Nanobody variants against a HIT domain protein

The surface covered by this nanobody lay near the N-terminus of its target, a HIT domain-containing protein from Candidatus Berkelbacteria. It comprised the end of a helix, the loop that follows, and a few neighbouring strand and loop residues. All structures and binding effects described here were computed, and only experiments could confirm them.

Target: MDKCLFCQIIEGNLPCEKVLETSHYMAFKDIHPKAPVHVLIVPKRHVERPEELRAEELHDMFLGSEEIAQILGVKETGYRLIFNVGKHAGQEIDHVHLHLLGGAPSGRMF

Starting nanobody: QVQLVESGGGLVQVGGSLRLSCVVSGSININGPMGWYRQAPGKRREMVADINWKGKTEYAGSVKGRFTISRDNAKKTSYLQMNNVKPEDTGVYYCRLKSFKDYWGQGTQVTVSS

Backbone model:
């Protein structure tokens, strides 16, 4: 019944600005973007850590990131892909999500 | 700016049918739940039907089996098919979009006559 924020978005119960969707993931804009392009690529299955992703899920998400970069105009200029895993990495939602950030020069790695 | 525009209201005979439409215009992405509410004179606004943006529906008990909510996400439109209408269905019907905040239409009058 009560589900994580991303599950509710994926199920259609909370709003989002959807960018792309496949059978394995949904990609939507972050509501508090850290870059001019900031998209969350989120597996439809609720898993908390990236090592729990199935091979086909992870593959689809990574191929999807290039397609999303093309859609949002950052393929040629470049973009950063980040999994934040665990508290020290700043993971605040326990549903794995891949950040896609672009549209400006990236900051420091750490 | 976001605007919700209802249409299709009017006079309908008891037992008849009417279809309401609500078009969302503006710069907002409408991936969010939509619904229809109604208000009869002297009463509070009440939920009639709800549909999430994946198509899952809910209905008020008084309209279940008679009304059908649907949506076309590509056209940013919600529909309320009202069948076998009754005098108690008379009221102003409001479209709602639950996005990052609630958006409401201006309302469209439905009057059921015998």
């Amino acid at each position: 019944m009560d589900k994580c924020l991303f599950c509710q978005i994926i199920e259609g119960n909370l709003p989002c600005e959807k960018v792309l969707e496949t059978s394995h993931y949904m990609a939507f804009k972050d509501i508090h973007p850290k870059a001019p392009v900031h998209v969350l690529i989120v597996p439809k299955r609720h898993v908390e850590r990236p090592e729990e992703l199935r091979a086909e899920e992870l593959h689809d998400m990574f191929l999807g990131s290039e397609e999303i970069a093309q859609i949002l105009g950052v393929k040629e200029t470049g973009y950063r892909l980040i999994f934040n895993v665990g508290k020290h990495a700043g993971q605040e939602i326990d549903h794995v999500h891949l950040h896609l950030l672009g549209g400006a020069p990236s900051g420091r790695m750490f | 700016q976001v605007q919700l525009v209802e249409s299709g209201g009017g006079l309908v005979q008891v037992g008849g049918s009417l279809r309401l439409s609500c078009v969302v215009s503006g710069s907002i992405n409408i991936n969010g739940p939509m619904g229809w509410y109604r208000q009869a004179p002297g009463k509070r606004r009440e939920m009639v039907a709800d549909i999430n943006w994946k198509g899952k529906t809910e209905y008020a008990g008084s309209v279940k089996g008679r009304f059908t909510i649907s949506r076309d996400n590509a056209k940013k439109t919600s529909y309320l098919q009202m069948n076998n209408v009754k005098p108690e269905d008379t009221g102003v019907y409001y479209c709602r979009l639950k996005s990052f905040k609630d958006y409401w239409g201006q309302g469209t009058q439905v009057t059921v006559s015998s």

Residues are numbered sequentially along each chain, without an antibody numbering scheme. In the starting model, the nanobody's CDR2 met the target around G12, while CDR1 and CDR3 lay along the target loop from N13 to E17. Every change below was made in the nanobody. Each mutant was built on, and compared with, the reference: the best design up to that point.

1. The first mutant carried I30L in CDR1, where the isoleucine had no steady contact with the target. Predicted binding was stronger, and this mutant became the reference. The leucine had no steady contact either, so the interface did not explain the gain.

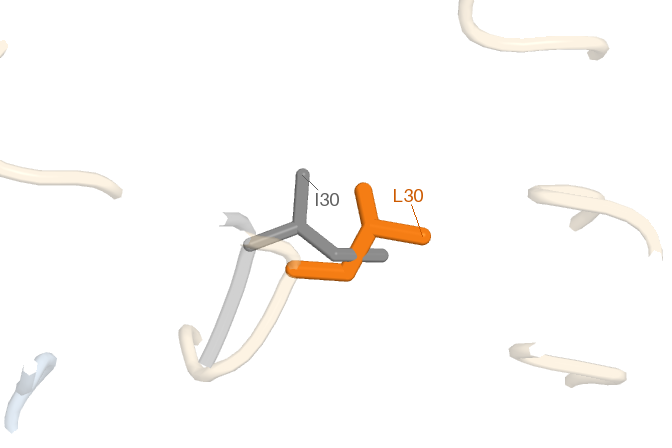
Close-up of I30L, with no target residue near enough to draw; in the close-ups, old side chains are gray, new ones orange and target residues blue. The close-ups each come from a single predicted structure, whose polar contacts are dashed; the description keeps to bonds found in a majority of the models.

2. F100Y added a hydroxyl to a CDR3 ring that packed against the target's P15, C16 and I31. The change was predicted to diminish binding sharply, and no reliable bound arrangement emerged. A polar group may have been awkward on this largely nonpolar patch, at least with the surrounding loops as they then stood.

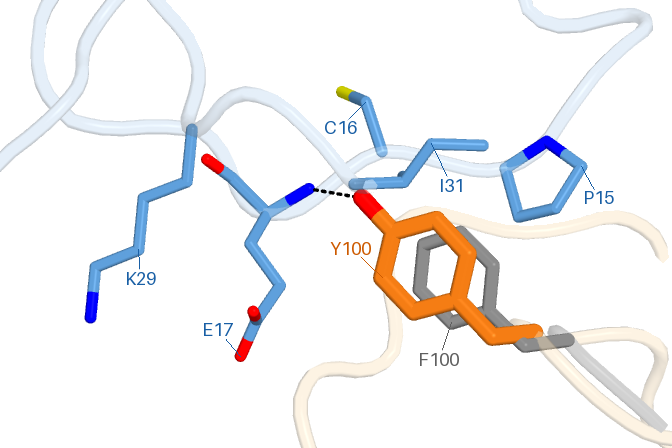
F100Y beside the target's P15, C16, E17, K29 and I31.

3. N31I replaced a CDR1 asparagine that rested on the target's C16 and shared a backbone-to-backbone hydrogen bond with it. Predicted binding was much weaker, and the nanobody could not be placed with confidence. Isoleucine has the same backbone bonding groups, so the old contacts offered no clear explanation.

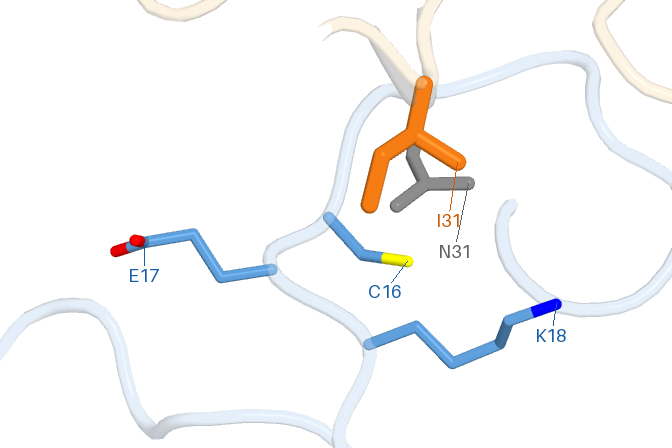
N31I overlaid on the reference pose, with target residues C16, E17 and K18.

4. P33V+W53Y+S99N+F100N altered all three CDRs. On the target, P33 had rested on N13, S99 had grazed P15, and F100 had covered P15, C16 and I31. W53 had packed against G12, C16 and M26 and hydrogen-bonded to the backbone of G12 and L14. Predicted binding fell steeply, leaving no dependable model of the complex. Shrinking two aromatic side chains was a plausible cause, but no single change could be blamed.

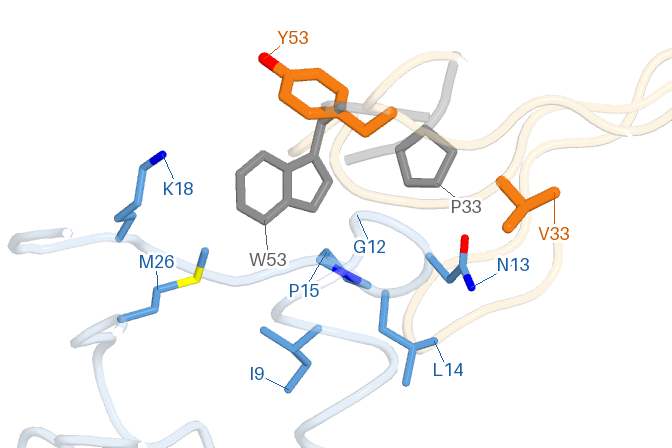
W53Y and P33V near target residues I9, G12 to P15, K18 and M26.

5. K54R exchanged one positive CDR2 residue for another. The lysine had packed on the target's E11 and G12 and formed a salt bridge with E21, close to the like charge of K44. Predicted binding was essentially unchanged, so the reference stayed. Arginine kept the E11 contact and both charge pairings, and traded packing on G12 for a hydrogen bond to the backbone of I10. Either side chain seemed able to serve E21.

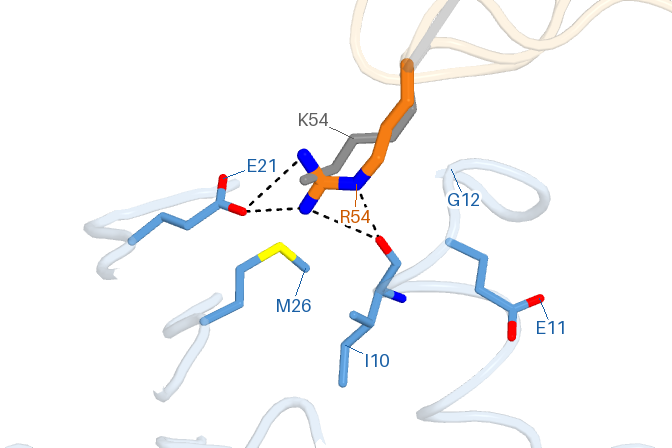
K54R with target residues I10, E11, G12, E21 and M26.

6. In N29L+K98E+S99N+K101G, the CDR1 residue N29 had packed on the target's E17. In CDR3, K98 and S99 had only brushed P15, and K101 had no steady partner. The set was predicted to diminish binding greatly and gave no trustworthy pose. Losing two lysines and gaining a glutamate may have been unfavorable near the target's acidic residues, although the changes were not separated.

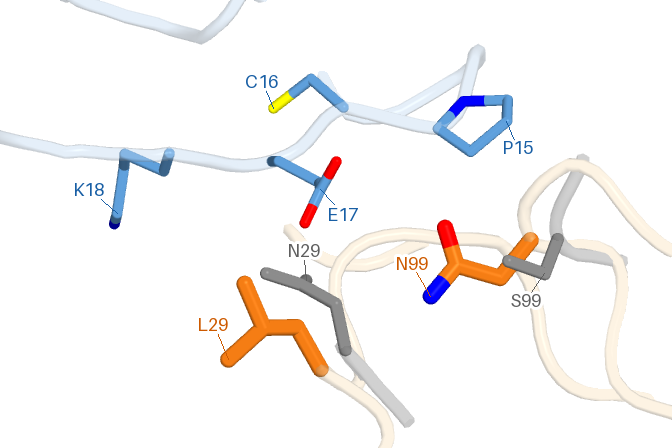
N29L and S99N overlaid on the reference pose, next to target residues P15 to K18.

7. F100L put an aliphatic side chain in place of the ring lying on the target's P15, C16 and I31. Predicted binding was far weaker, and the nanobody's position became uncertain. Hydrophobicity alone was apparently insufficient; leucine may have lacked the reach and flat face to cover this patch.

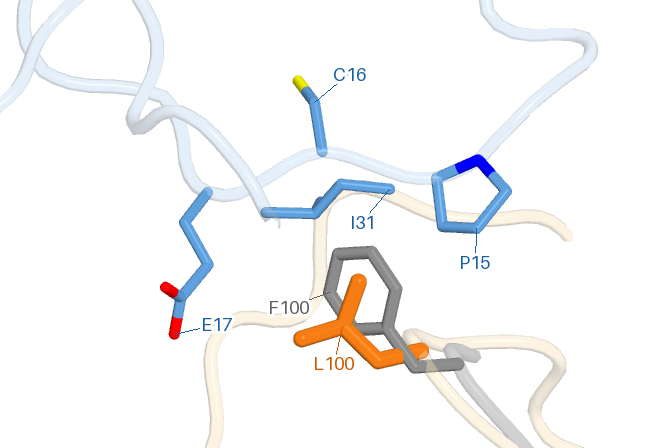
F100L facing the target's P15, C16, E17 and I31.

8. I28T+N31I+K54R+F100Y joined three earlier changes to one at I28, which had no steady target contact. N31 had held the target's C16, K54 had paired with E21, and F100 had lain on P15, C16 and I31. The combination was predicted to boost binding and became the reference. The nanobody's new I31 kept both the backbone bond and the packing with C16. R54 retained the salt bridge and bonded to the backbone of I10, though it sat near the positive K18 and K44. Y100 packed on the target's P15 and I31, but neither it nor W53 still packed on C16, and T28 made no steady contact. No one change could be credited. Since N31I and F100Y had each been very damaging alone, their effects evidently depended on the rest of the sequence.

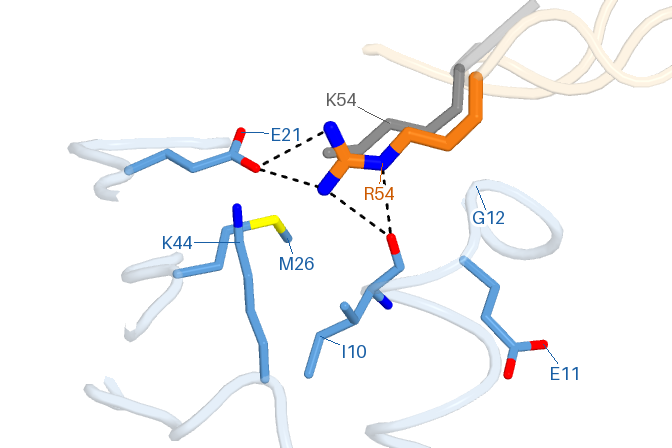
K54R among target residues I10, E11, G12, E21, M26 and K44.

9. L30A shortened a CDR1 side chain that now skimmed the target's P15, C16 and E17. Predicted binding held about level, and the reference was retained. Alanine still brushed C16 and E17, while W53 regained its packing on C16. The leucine's bulk therefore seemed to contribute little directly.

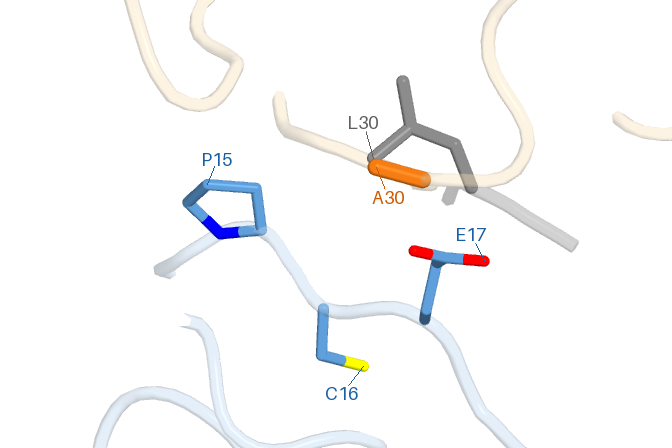
L30A alongside target residues P15, C16 and E17.

10. L30R+P33K+R54K+Y100I came next. On the target, L30 had lightly touched P15 to E17, P33 had packed along N13 to P15, R54 had engaged I10, E11 and E21, and Y100 had rested on P15 and I31. Predicted binding was much weaker, with no credible docking. Lysine had been acceptable at position 54 before, so suspicion fell more on the new charges in CDR1 and the loss of the ring at 100.

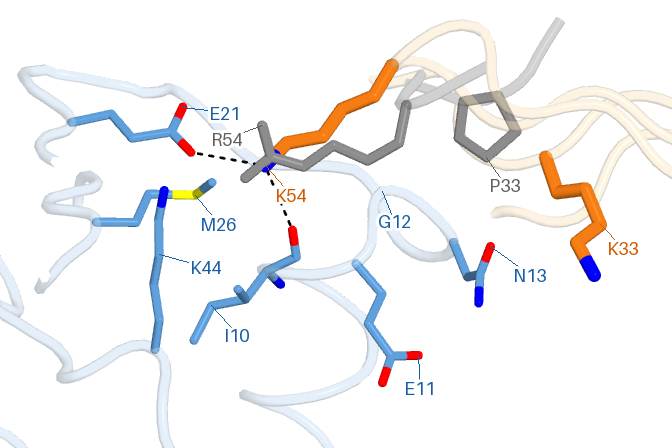
R54K and P33K with target residues I10 to N13, E21, M26 and K44.

11. G32Y+N52I+R54Y+Y100H involved G32, which grazed the target's P15, and N52, which packed on G12 and hydrogen-bonded to N13 and the backbone of E11. It also replaced R54, the partner of E21, and Y100, which lay on the target's P15 and I31. These changes were predicted to diminish binding severely, and the pose was unresolved. Removing side chains that supplied hydrogen bonds and the salt bridge could account for this, as could crowding at position 32.

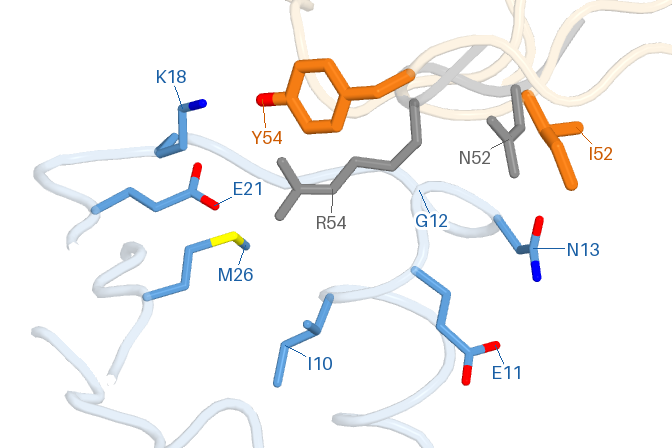
R54Y and N52I overlaid on the reference pose, near target residues I10 to N13, K18, E21 and M26.

12. N52R placed a long, charged residue where asparagine had lain on the target's G12 and bonded to E11 and N13. Predicted binding dropped sharply, and no reliable complex was obtained. Arginine can donate hydrogen bonds, but it was probably too long to reproduce those of a compact amide.

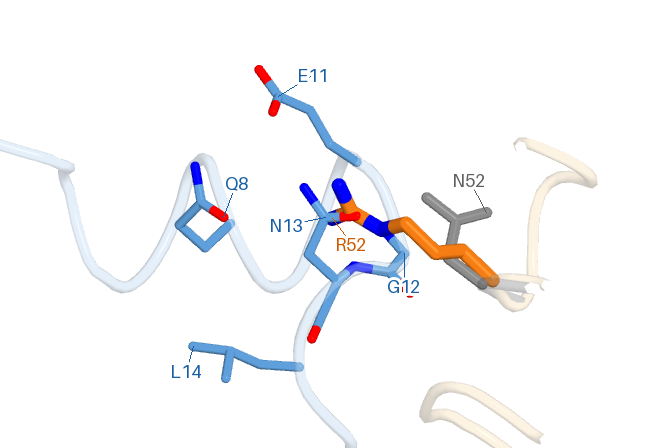
N52R overlaid on the reference pose, with target residues Q8 and E11 to L14.

13. W53F changed the CDR2 tryptophan that packed on the target's G12 and M26 and bonded to the backbone of G12 and L14. Predicted binding was weaker. Phenylalanine preserved both G12 interactions but lost M26 and the bond to L14, as might be expected of a smaller ring lacking the indole NH. Elsewhere, the nanobody's I31 gained packing on the target's K18 and R54 moved away from that lysine, without making up the loss.

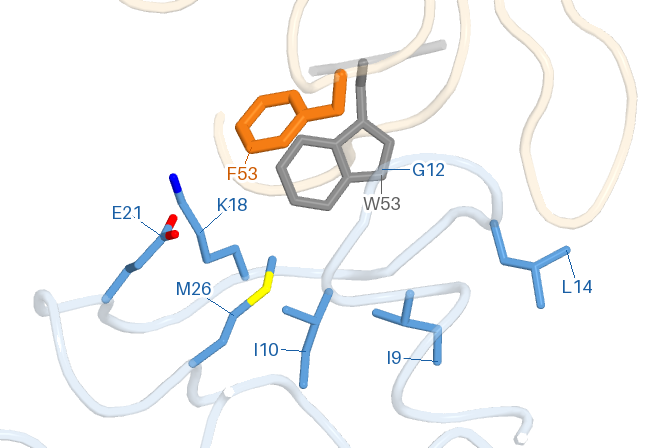
W53F surrounded by target residues I9, I10, G12, L14, K18, E21 and M26.

14. W53S substituted a small polar residue for the same tryptophan, with its contacts to the target's G12, L14 and M26. This was predicted to diminish binding greatly. Serine kept the backbone-to-backbone bond with G12 and added another bond to that backbone, but the packing and the L14 bond were gone, and Y100 lost its packing on P15. Tryptophan, phenylalanine and serine thus ranked in order of size, suggesting that a small hydrogen-bonding group could not replace a broad ring.

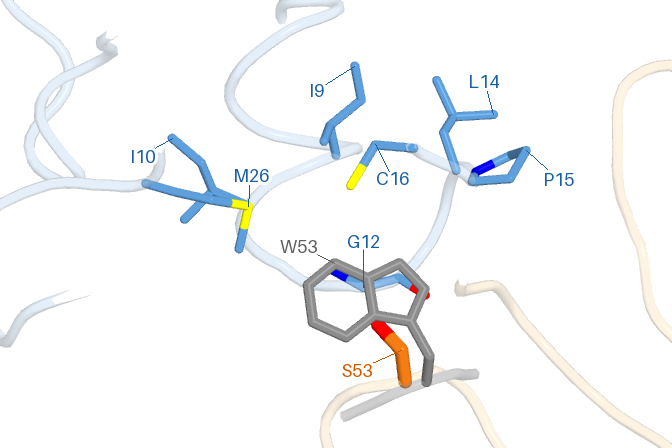
W53S with target residues I9, I10, G12, L14 to C16 and M26.

15. N29T+L30V+I31D+S99G changed three residues that lightly touched the target between P15 and K18, together with the nanobody's I31, which packed on and bonded to C16. Predicted binding was far weaker. Yet the target's E17 gained a hydrogen bond from T29, packing from V30 and a bond to its backbone from Y100. G99 still grazed P15, and D31 kept the backbone bond to C16 but lost the packing. That loss, with a negative charge placed near E17, may have outweighed the added contacts, though I31D was not tested alone.

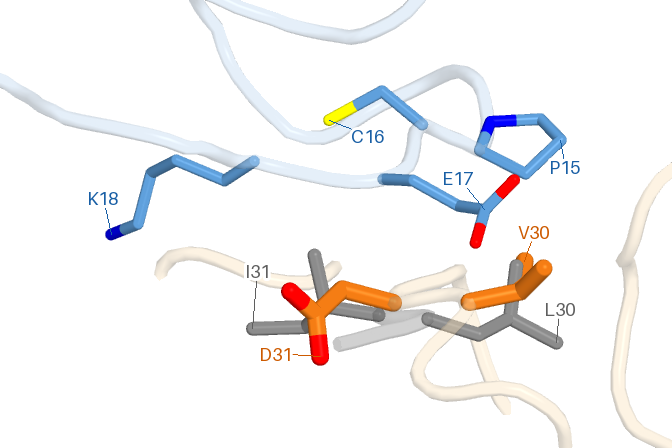
I31D and L30V beside target residues P15 to K18.

16. N52I, this time on its own, replaced the amide that sat on the target's G12 and bonded to E11 and N13. Predicted binding was much weaker, and no confident placement was found. Isoleucine is close to asparagine in size, but its side chain cannot form hydrogen bonds. Together with N52R, this suggested a need for both short length and polarity.

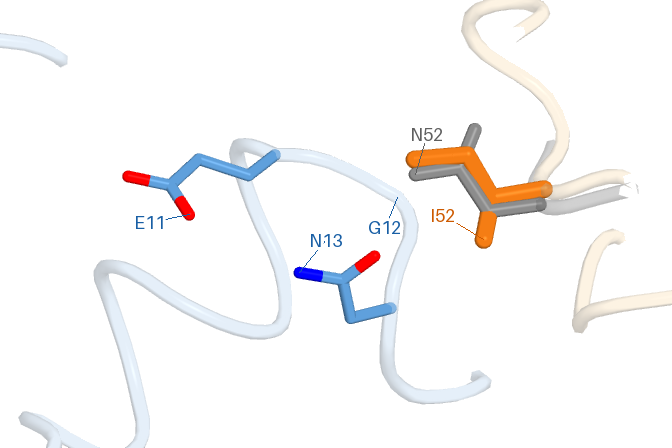
N52I overlaid on the reference pose, with target residues E11, G12 and N13.

17. L30F introduced a ring where leucine made only glancing contact with the target's P15, C16 and E17. The change was predicted to diminish binding strongly and left the pose uncertain. Because alanine had been tolerated here, the likelier problem was excess bulk disturbing CDR1 or its approach to the target.

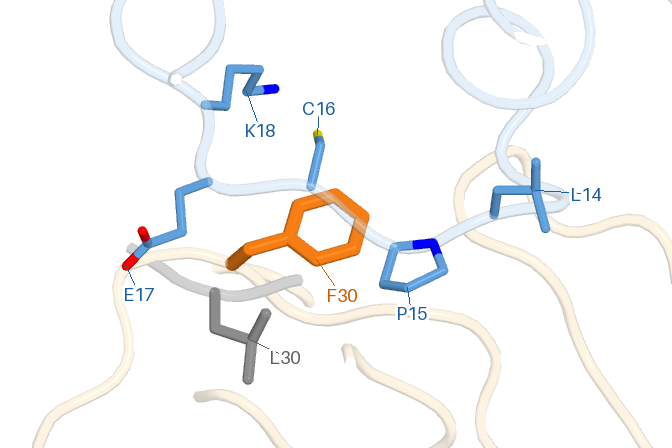
L30F overlaid on the reference pose, along target residues L14 to K18.

18. In I31V+G32P+W53Y+S99A, the nanobody's I31 had held the target's C16, G32 and S99 had brushed P15, and W53 had engaged G12, L14 and M26. Predicted binding fell a long way, and no dependable pose remained. Proline may have distorted the backbone next to the C16 bond, and losing tryptophan had been costly before, but the contributions could not be disentangled.

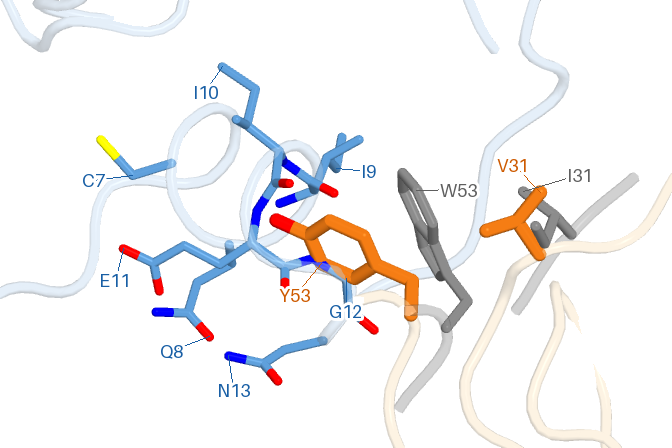
W53Y and I31V overlaid on the reference pose, with target residues C7 to N13.

19. S99G removed the side chain of a CDR3 residue that only grazed the target's P15. Predicted binding was stronger, and the mutant became the reference. Glycine touched P15 just as lightly, so its contacts did not explain the gain; greater backbone freedom beside Y100 was one possibility. The same change had been present in mutant 15, showing how a combination could conceal a useful substitution.

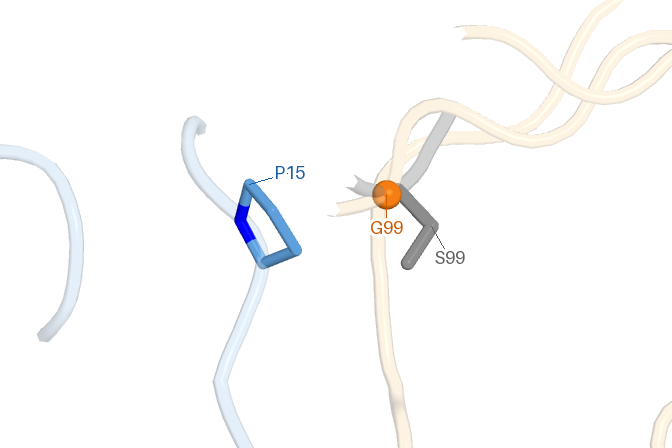
S99G next to target residue P15.

The best design overall was mutant 19, which carried I28T+I30L+N31I+K54R+S99G+F100Y relative to the start. Its predicted binding was far stronger than the starting nanobody's, and its interface was modelled with confidence.

Final nanobody: QVQLVESGGGLVQVGGSLRLSCVVSGSTNLIGPMGWYRQAPGKRREMVADINWRGKTEYAGSVKGRFTISRDNAKKTSYLQMNNVKPEDTGVYYCRLKGYKDYWGQGTQVTVSS

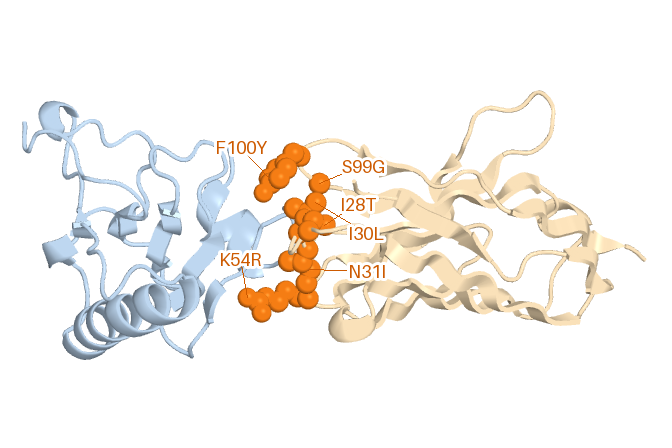
The final complex, with the target pale blue, the nanobody pale orange and side chains that differ from the start shown as orange spheres.

The predictions favored a binder that read the exposed backbone of the target from I10 to C16, chiefly through CDR2. Position 52 called for a short polar amide to bond with the target's E11 and N13. Position 53 did best with tryptophan, which packed on G12 and M26 and bonded to L14. At 54, both lysine and arginine supplied a positive partner for E21.

In CDR1, the final model had position 31 bonded to and packed on the target's C16, P33 on N13 and L14, and L30 on E17. In CDR3, the predictions favored glycine at 99 and an aromatic ring at 100 over the target's I31. Isoleucine at binder position 31 and tyrosine at 100 were favored only within a combination, and should not be assumed to transfer singly.

The changes to avoid, by these predictions, were a long or nonpolar residue at 52, a smaller one at 53, a bulky ring at 30 and leucine at 100. Less certainly, the same applied to aspartate at binder position 31 and to stripping positive charge from CDR3.